Target, the NifU C-terminal domain-containing protein of the NIF FeS cluster assembly system from Chloroflexota: MKGLIEGLNSYITTYHGGAVDFVSFDGKVVKVKLGGACLGCPLSPVTLKGWVEGTIRQFFPEIEKVEAVN

Starting antibody Fv: VH: EVQLVQSGAEVKKPGESLKISCKGSGYKFEFYHTGWVRQMPGKGLEWMGDIFPYFDDITYSEKFKVQVTISADKSISTAYLQWSSLKASDTAMYYCARLTHDYGTAGETGYHYWGQGTLVTVSS VL: DIVMTQTPLSLSVTPGQPASISCRSSQSVVDKNGNTVLHWYLQKPGQSPQLLIYKVSNRASGVPDRFSGSGSGTDFTLKISRVEAEDVGVYYCSQDLLLRATFGQGTKVEIK

Backbone model:
């Protein structure tokens, strides 16, 4: 889980300038911190979370949800 | 089961427009890169570009950047390759393929899934 | 663009004998995570390309263990320990660093 989220952060930082940081995972709920400056690209928190959750579910289909935390 | 199904063969004249399609099924289409590869008769493979539909990120090979348009419709899990004005030199087999990227430790893992190809013939 | 150069471009092999194909990249194909994004594809006659080896040495699903890949830096090799009739076709090396792919010229493998 943590390694996947580090890869998501590497991808989004490289191509969109955003950020995704791992916070916690209890086996059902993944908590992440979303941020970073989107250089020339208006990524909403909703759009970024949708991508993070959609991608995580492809590797970990058993999770219940992904929550963005401050 | 991951599948890429391409539209049927095309016979066109120079100057005509064309849009060919690649429908992905068995996976979340918008979260994977779909690439396009040209193979001219008797020649090798040439990467044309790809699209990541969720962000609408489109990358072109410099050779093809002004010759074709790549697009996708996420609602029907379909990628497109399109010409505004075909030339005889566009006669080729065109493949779509899905890039597998396992983010983090494994990185890019290449094109694991390929469409059956669309033969485009452009002749007067 | 990263140029991929294959040698030989054509190879005629006696059944049951080994075959070896070389691939050279014009620059490093190592990504930020340390992965070498060098892959091998086979296109059998009349078929779509299929992935054989990804990231230098990993066999794709269903690929027999007579296929192996090796290499480092800019020099890579695909080996077939015992060529079979079903192995005929054109072999391509490829890289996809930064998700921008390029292919080698291809190596046609035939049975003598």
């Amino acid at each position: 889980m943590k390694g996947l989220i580090e890869g998501l952060n590497s991808y989004i930082t490289t191509y969109h300038g955003g950020a995704v940081d791992f916070v916690s995972f209890d086996g059902k709920v993944v908590k992440v911190k979303l941020g970073g400056a989107c250089l020339g690209c208006p990524l909403s928190p909703v759009t970024l979370k949708g991508w993070v959750e959609g991608t995580i579910r492809q590797f970990f289909p058993e999770i219940e949800k992904v929550e963005a935390v401050n | 089961e991951v599948q890429l199904v391409q539209s049927g063969a095309e016979v066109k004249k120079p100057g005509e427009s064309l849009k060919i399609s690649c429908k992905g099924s068995g996976y979340k289409f918008e979260f994977y890169h779909t690439g396009w590869v040209r193979q001219m008769p008797g020649k090798g493979l040439e990467w044309m570009g790809d699209i990541f539909p969720y962000f609408d990120d489109i990358t072109y090979s410099e050779k093809f950047k002004v010759q074709v348009t790549i697009s996708a419709d996420k609602s029907i899990s379909t990628a497109y390759l399109q010409w505004s004005s075909l030339k005889a030199s566009d006669t080729a087999m065109y493949y779509c393929a899905r890039l597998t990227h396992d983010y983090g430790t494994a990185g890019e893992t290449g094109y694991h899934y390929w469409g059956q190809g669309t033969l485009v013939t452009v002749s007067s | 663009d990263i140029v991929m150069t294959q040698t030989p471009l054509s190879l005629s092999v006696t059944p049951g004998q080994p075959a070896s194909i070389s691939c050279r990249s014009s620059q490093s194909v190592v990504d930020k995570n340390g992965n070498t994004v060098l892959h091998w594809y086979l296109q059998k006659p009349g078929q779509s390309p299929q992935l054989l080896i990804y990231k230098v040495s990993n066999r794709a699903s269903g690929v027999p263990d007579r296929f192996s890949g090796s290499g480092s830096g800019t020099d890579f090799t695909l080996k077939i320990s015992r060529v079979e009739a079903e192995d005929v076709g054109v072999y391509y090396c490829s890289q996809d660093l930064l998700l921008r792919a390029t292919f080698g010229q291809g190596t046609k493998v035939e049975i003598k």

The site is mostly helical. One target stretch supplies L4, Y11, T14, Y15 and H16, and another supplies T47, W51, Q58 and F59. Numbering runs sequentially along each chain and follows no antibody scheme. All structures here are predicted, and every outcome is calculated from them rather than measured. Each design is compared with the baseline, the best one so far.

The first design is light-chain K32F, at a CDR-L1 lysine that hydrogen-bonds to target T14. It ranks far lower. The complex cannot be modelled with confidence, but a phenyl ring has no way to make that bond, which may explain the drop.

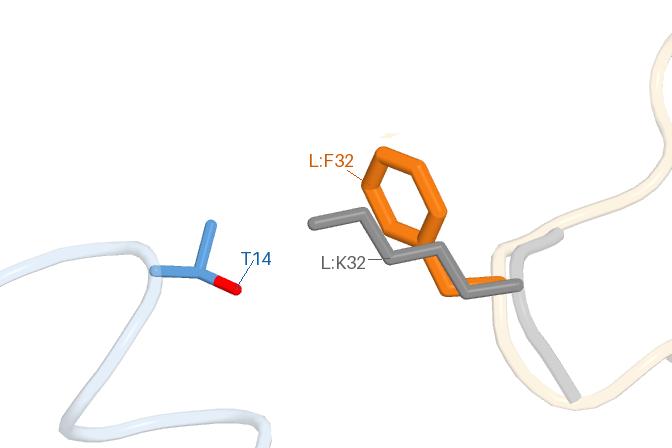
Light-chain K32F by target T14, overlaid on the baseline pose, with the old side chain gray, the new one orange and the target blue. Dashes in these pictures mark polar contacts in a single prediction; only those that persist from model to model count as bonds in the text.

Next is heavy-chain F55N+H101M. F55 in CDR-H2 lies against target I12, H16, L43 and W51, while H101 in CDR-H3 grazes target Y11 and F59. Computed binding goes down sharply, with no reliable pose. Losing the broad hydrophobic contact of F55 is a plausible cause, though the two substitutions cannot be separated.

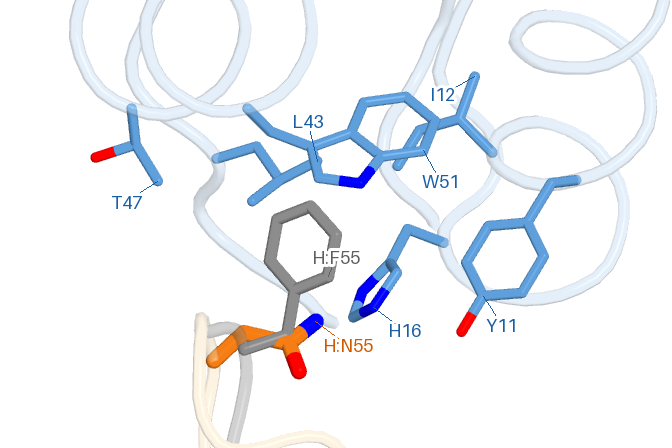
Heavy-chain F55N overlaid near target I12, H16, L43 and W51.

Heavy-chain H33G removes a CDR-H1 side chain that hydrogen-bonds to target Y11. The design ranks far lower and its placement is uncertain. Glycine probably both forfeits the bond and loosens the loop.

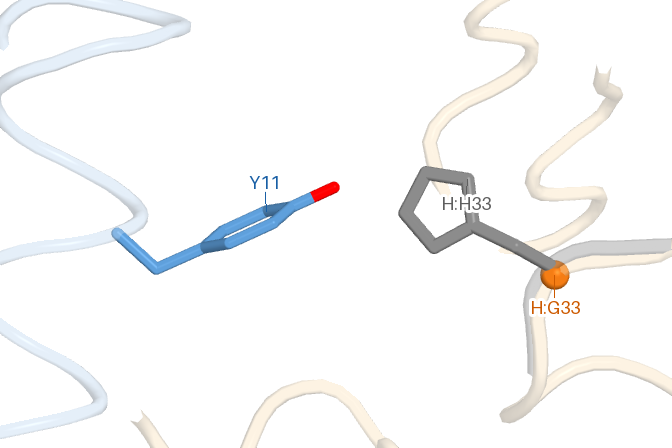
Heavy-chain H33G overlaid beside target Y11.

Heavy-chain H33Y+H101N changes both histidines near target Y11. Computed binding falls steeply, leaving no trustworthy contacts to inspect. Tyrosine may be too long to reproduce the H33 bond, although H101N could contribute.

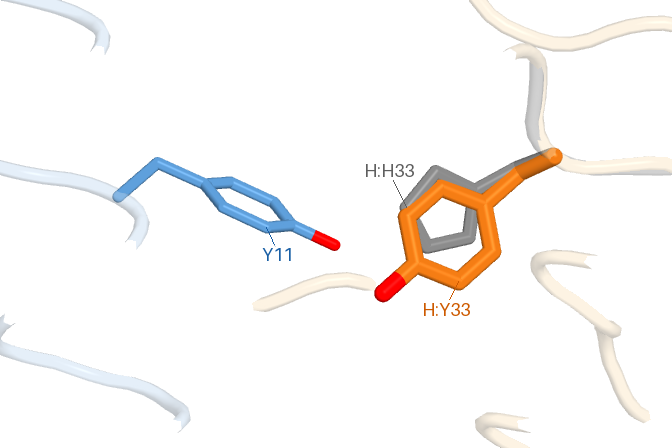
Heavy-chain H33Y overlaid beside target Y11.

Heavy-chain F31N replaces a CDR-H1 ring resting on target W51 and G54. It ranks about level and is not kept. The asparagine hydrogen-bonds to target W51, T55 and Q58. Packing around target Y11 increases, while heavy-chain H33 loses its bond to that residue and heavy-chain Y54 its bond to target T47. The gains and losses seem to cancel.

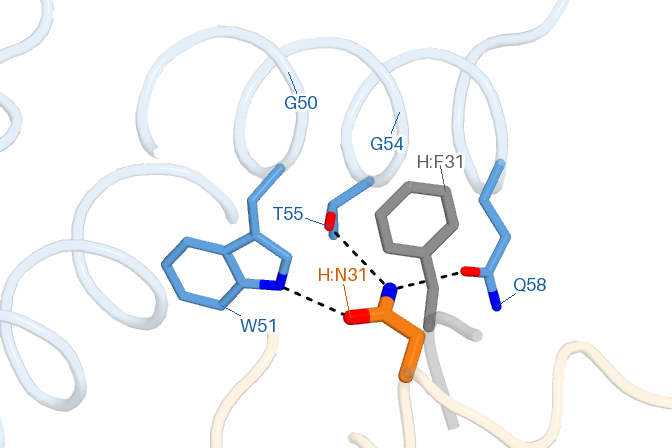
Heavy-chain F31N with target W51, G54, T55 and Q58.

Heavy-chain K28Q+H33Y alters a CDR-H1 lysine with no consistent contact, along with the histidine bonded to target Y11. This ranks far lower and yields no dependable complex. H33Y has now fared badly with two different partners, making it the likelier cause.

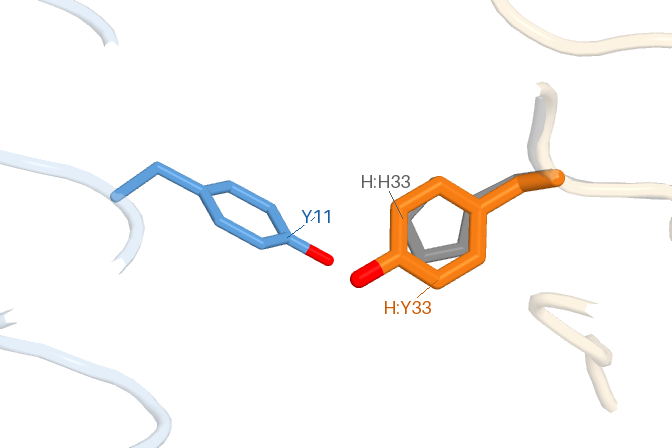
Heavy-chain H33Y and target Y11, shown on the baseline pose.

Heavy-chain Y103R + light-chain L98Q changes both CDR3 loops. Y103 nestles among target L4, G7, L8, Y11, W51, T55 and F59, and L98 bonds through its backbone to target Y15. Computed binding goes far down, and the pose is unresolved. Putting a charge in that largely nonpolar pocket is probably costly, though L98Q is not tested alone.

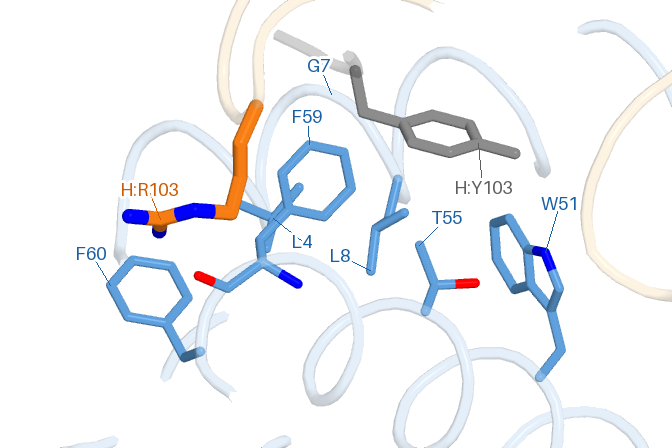
Heavy-chain Y103R overlaid among target L4, L8, W51 and F59.

Heavy-chain K28N+H33L returns to the unengaged lysine and the partner of target Y11. It ranks lower, again without a convincing pose. Leucine cannot supply the hydrogen bond, but there are no contacts to explain why this drop is milder than the other H33 results.

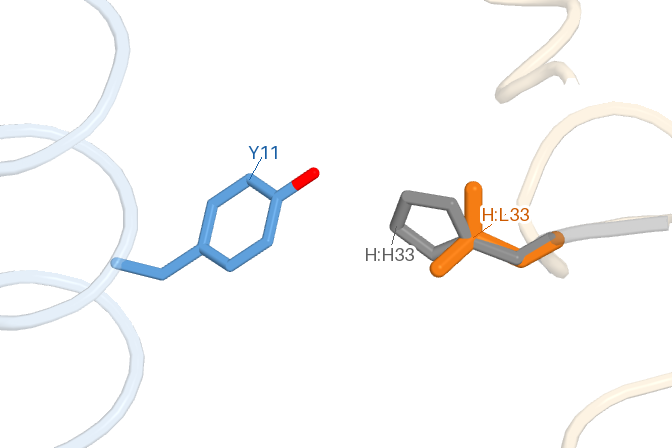
Heavy-chain H33L overlaid next to target Y11.

Heavy-chain G104F + light-chain L98K replaces a CDR-H3 glycine that makes no lasting contact and the leucine whose backbone bonds to target Y15. Computed binding goes up, and both substitutions enter the baseline. F104 covers target G3, L4 and F59, while K98 only brushes target Y15. Light-chain N33 also gains a bond to target S10, and light-chain L99 settles against target Y15. The added hydrophobic coverage is a likely reason, but the credit belongs to the pair.

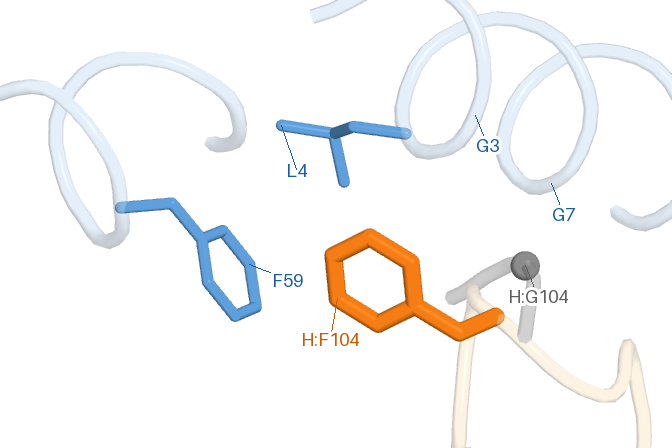
Heavy-chain G104F with target G3, L4, G7 and F59.

Heavy-chain F52I swaps out a CDR-H2 ring that leans on target W51. The design ranks far lower and cannot be placed reliably. Hydrophobicity alone seems insufficient here, perhaps because a branched side chain fits the tryptophan less well than a flat ring does.

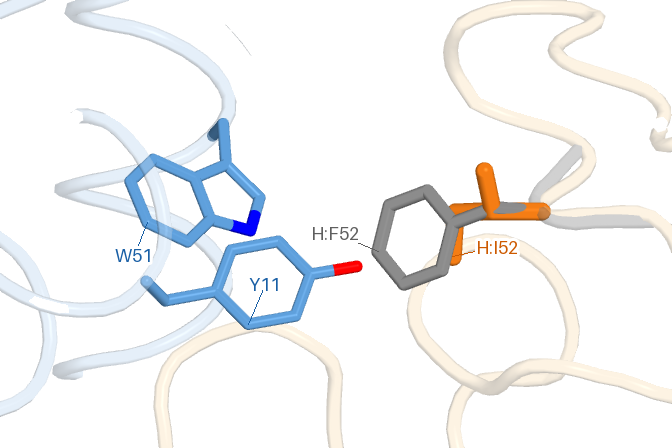
Heavy-chain F52I overlaid near target Y11 and W51.

In heavy-chain Y54F+I58T, both in CDR-H2, the tyrosine lies on target T47, G50 and W51 and bonds to the backbone of T47 and W51. The isoleucine has no regular partner. Computed binding is essentially unchanged, so the baseline stays. F54 keeps the packing without the bonds, suggesting that the ring matters more than its hydroxyl. T58 stays out of contact.

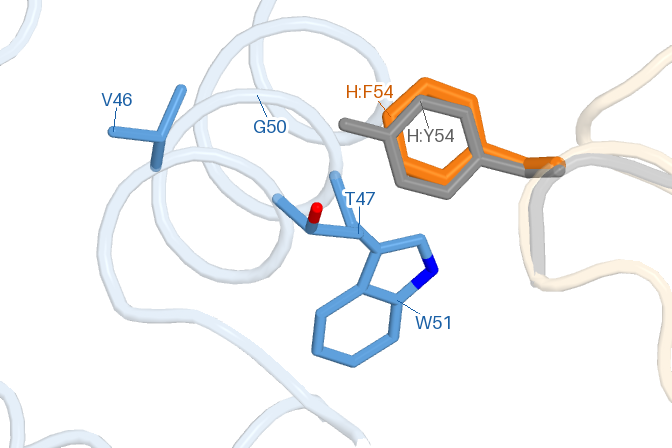
Heavy-chain Y54F with target V46, T47, G50 and W51.

Heavy-chain H101G+A106T alters CDR-H3, where H101 now rests against target Y11 and A106 skims target S10. It ranks lower. Neither new residue holds a contact. Other heavy-chain side chains close around target Y11, but heavy-chain H33 loses its bond and heavy-chain Y103 loses touch with target G7 and L8. Bulk at position 101 may help brace the loop.

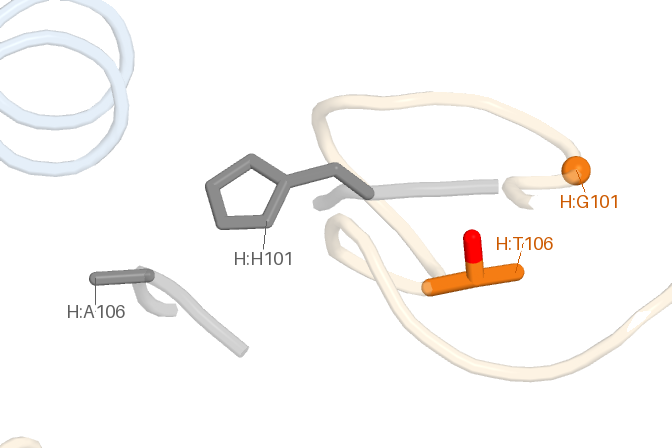
Heavy-chain H101G+A106T, with the old binder laid onto the new pose and no target residue near enough to draw.

Heavy-chain E108F changes a CDR-H3 glutamate that hardly reaches target Y15. This design ranks higher and becomes the baseline. F108 packs against that tyrosine, although heavy-chain F104 slips off target G3. With a single substitution the credit is clear, and a ring presumably suits the aromatic surface better than a carboxylate.

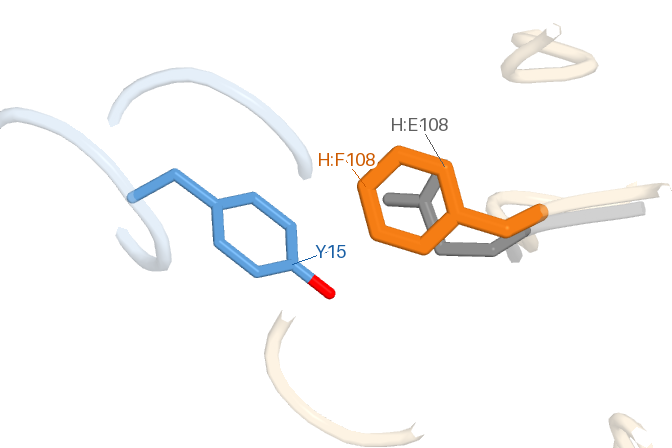
Heavy-chain E108F with target Y15.

Heavy-chain Y103F + light-chain K32S trims the pocket tyrosine and the lysine that both bonds to and lies along target T14. Computed binding goes down. F103 retains all the tyrosine's partners and heavy-chain F104 regains target G3, whereas S32 loses T14. That points to the shortened light-chain residue, without excluding a role for the hydroxyl.

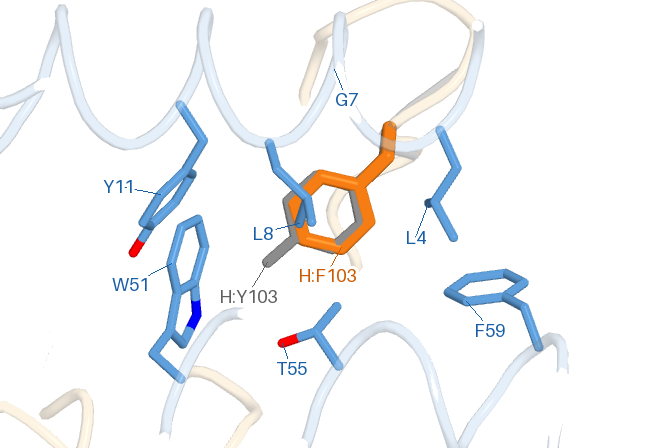
Heavy-chain Y103F among target L4, L8, Y11, W51 and F59.

Heavy-chain D57L + light-chain N33P replaces a CDR-H2 aspartate bonded to target H16 and a CDR-L1 asparagine now only glancing off target S10. The pair ranks lower. L57 touches H16 without bonding, P33 remains marginal, and light-chain K32 lets go of target T14. The missing aspartate bond, a loop distorted by proline, or both could be responsible.

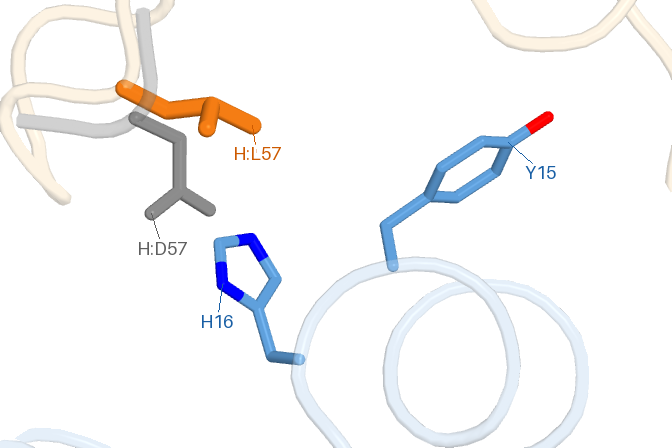
Heavy-chain D57L with target Y15 and H16.

Heavy-chain F52T revisits the ring against target W51. Computed binding drops, and the threonine contacts target H16 instead. As with isoleucine, a smaller branched residue apparently cannot stand in for the aromatic contact.

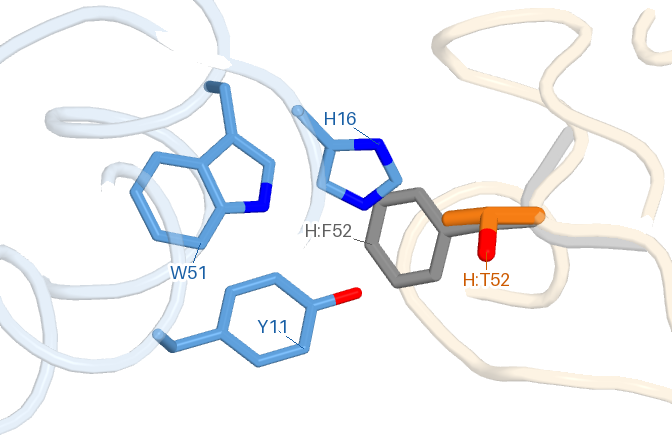
Heavy-chain F52T with target Y11, H16 and W51.

Heavy-chain H101F + light-chain L99I changes residues sitting against target Y11 and Y15, respectively. It ranks higher and is carried forward. Both keep their partners, and heavy-chain F104 again reaches target G3. A snugger nonpolar fit is possible, but such similar contacts neither explain the gain well nor show which substitution provides it.

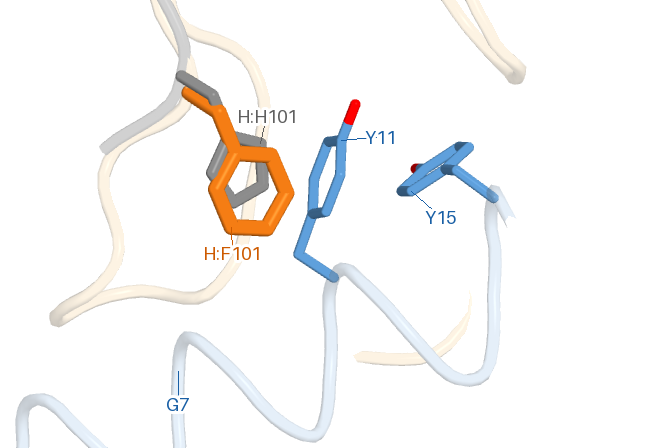
Heavy-chain H101F with target G7, Y11 and Y15.

The best design overall carries heavy-chain H101F+G104F+E108F and light-chain L98K+L99I. It ranks far higher than the start, and its interface is predicted with confidence.

Its sequence: VH: EVQLVQSGAEVKKPGESLKISCKGSGYKFEFYHTGWVRQMPGKGLEWMGDIFPYFDDITYSEKFKVQVTISADKSISTAYLQWSSLKASDTAMYYCARLTFDYFTAGFTGYHYWGQGTLVTVSS VL: DIVMTQTPLSLSVTPGQPASISCRSSQSVVDKNGNTVLHWYLQKPGQSPQLLIYKVSNRASGVPDRFSGSGSGTDFTLKISRVEAEDVGVYYCSQDLKIRATFGQGTKVEIK

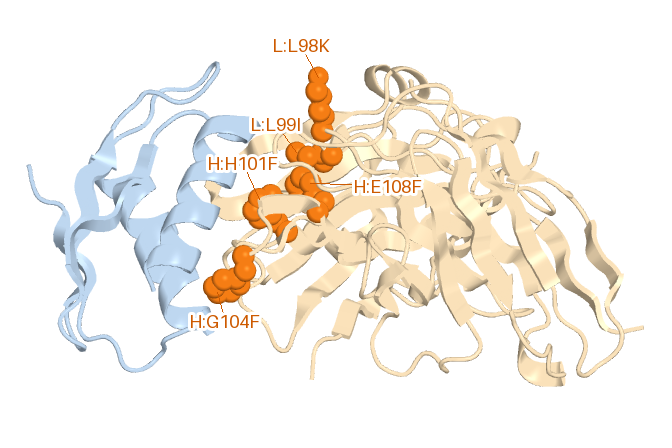
The whole final complex, with the target pale blue, the binder pale orange and side chains that differ from the start as orange spheres.

Against this target, the predictions favor an aromatic CDR-H3. Heavy-chain Y103 fills the pocket between the helices, F104 covers target L4 and F59, F101 meets target Y11, and F108 meets target Y15, which light-chain I99 also contacts. Among the gains, only F108 is isolated by a single substitution. The predictions also favor rings at heavy-chain 52, 54 and 55 around target W51.

Alongside that packing, the preferred polar pairs are heavy-chain H33 with target Y11, heavy-chain D57 with target H16, and light-chain K32 with target T14. Heavy-chain 31 tolerates asparagine, and heavy-chain 54 appears able to spare its hydroxyl. The computed results argue against replacing heavy-chain H33 or light-chain K32, and against isoleucine or threonine at heavy-chain 52. Less firmly, because these substitutions come in pairs, they disfavor a small polar residue at heavy-chain 55, glycine at 101, a charge at 103, and proline at light-chain 33.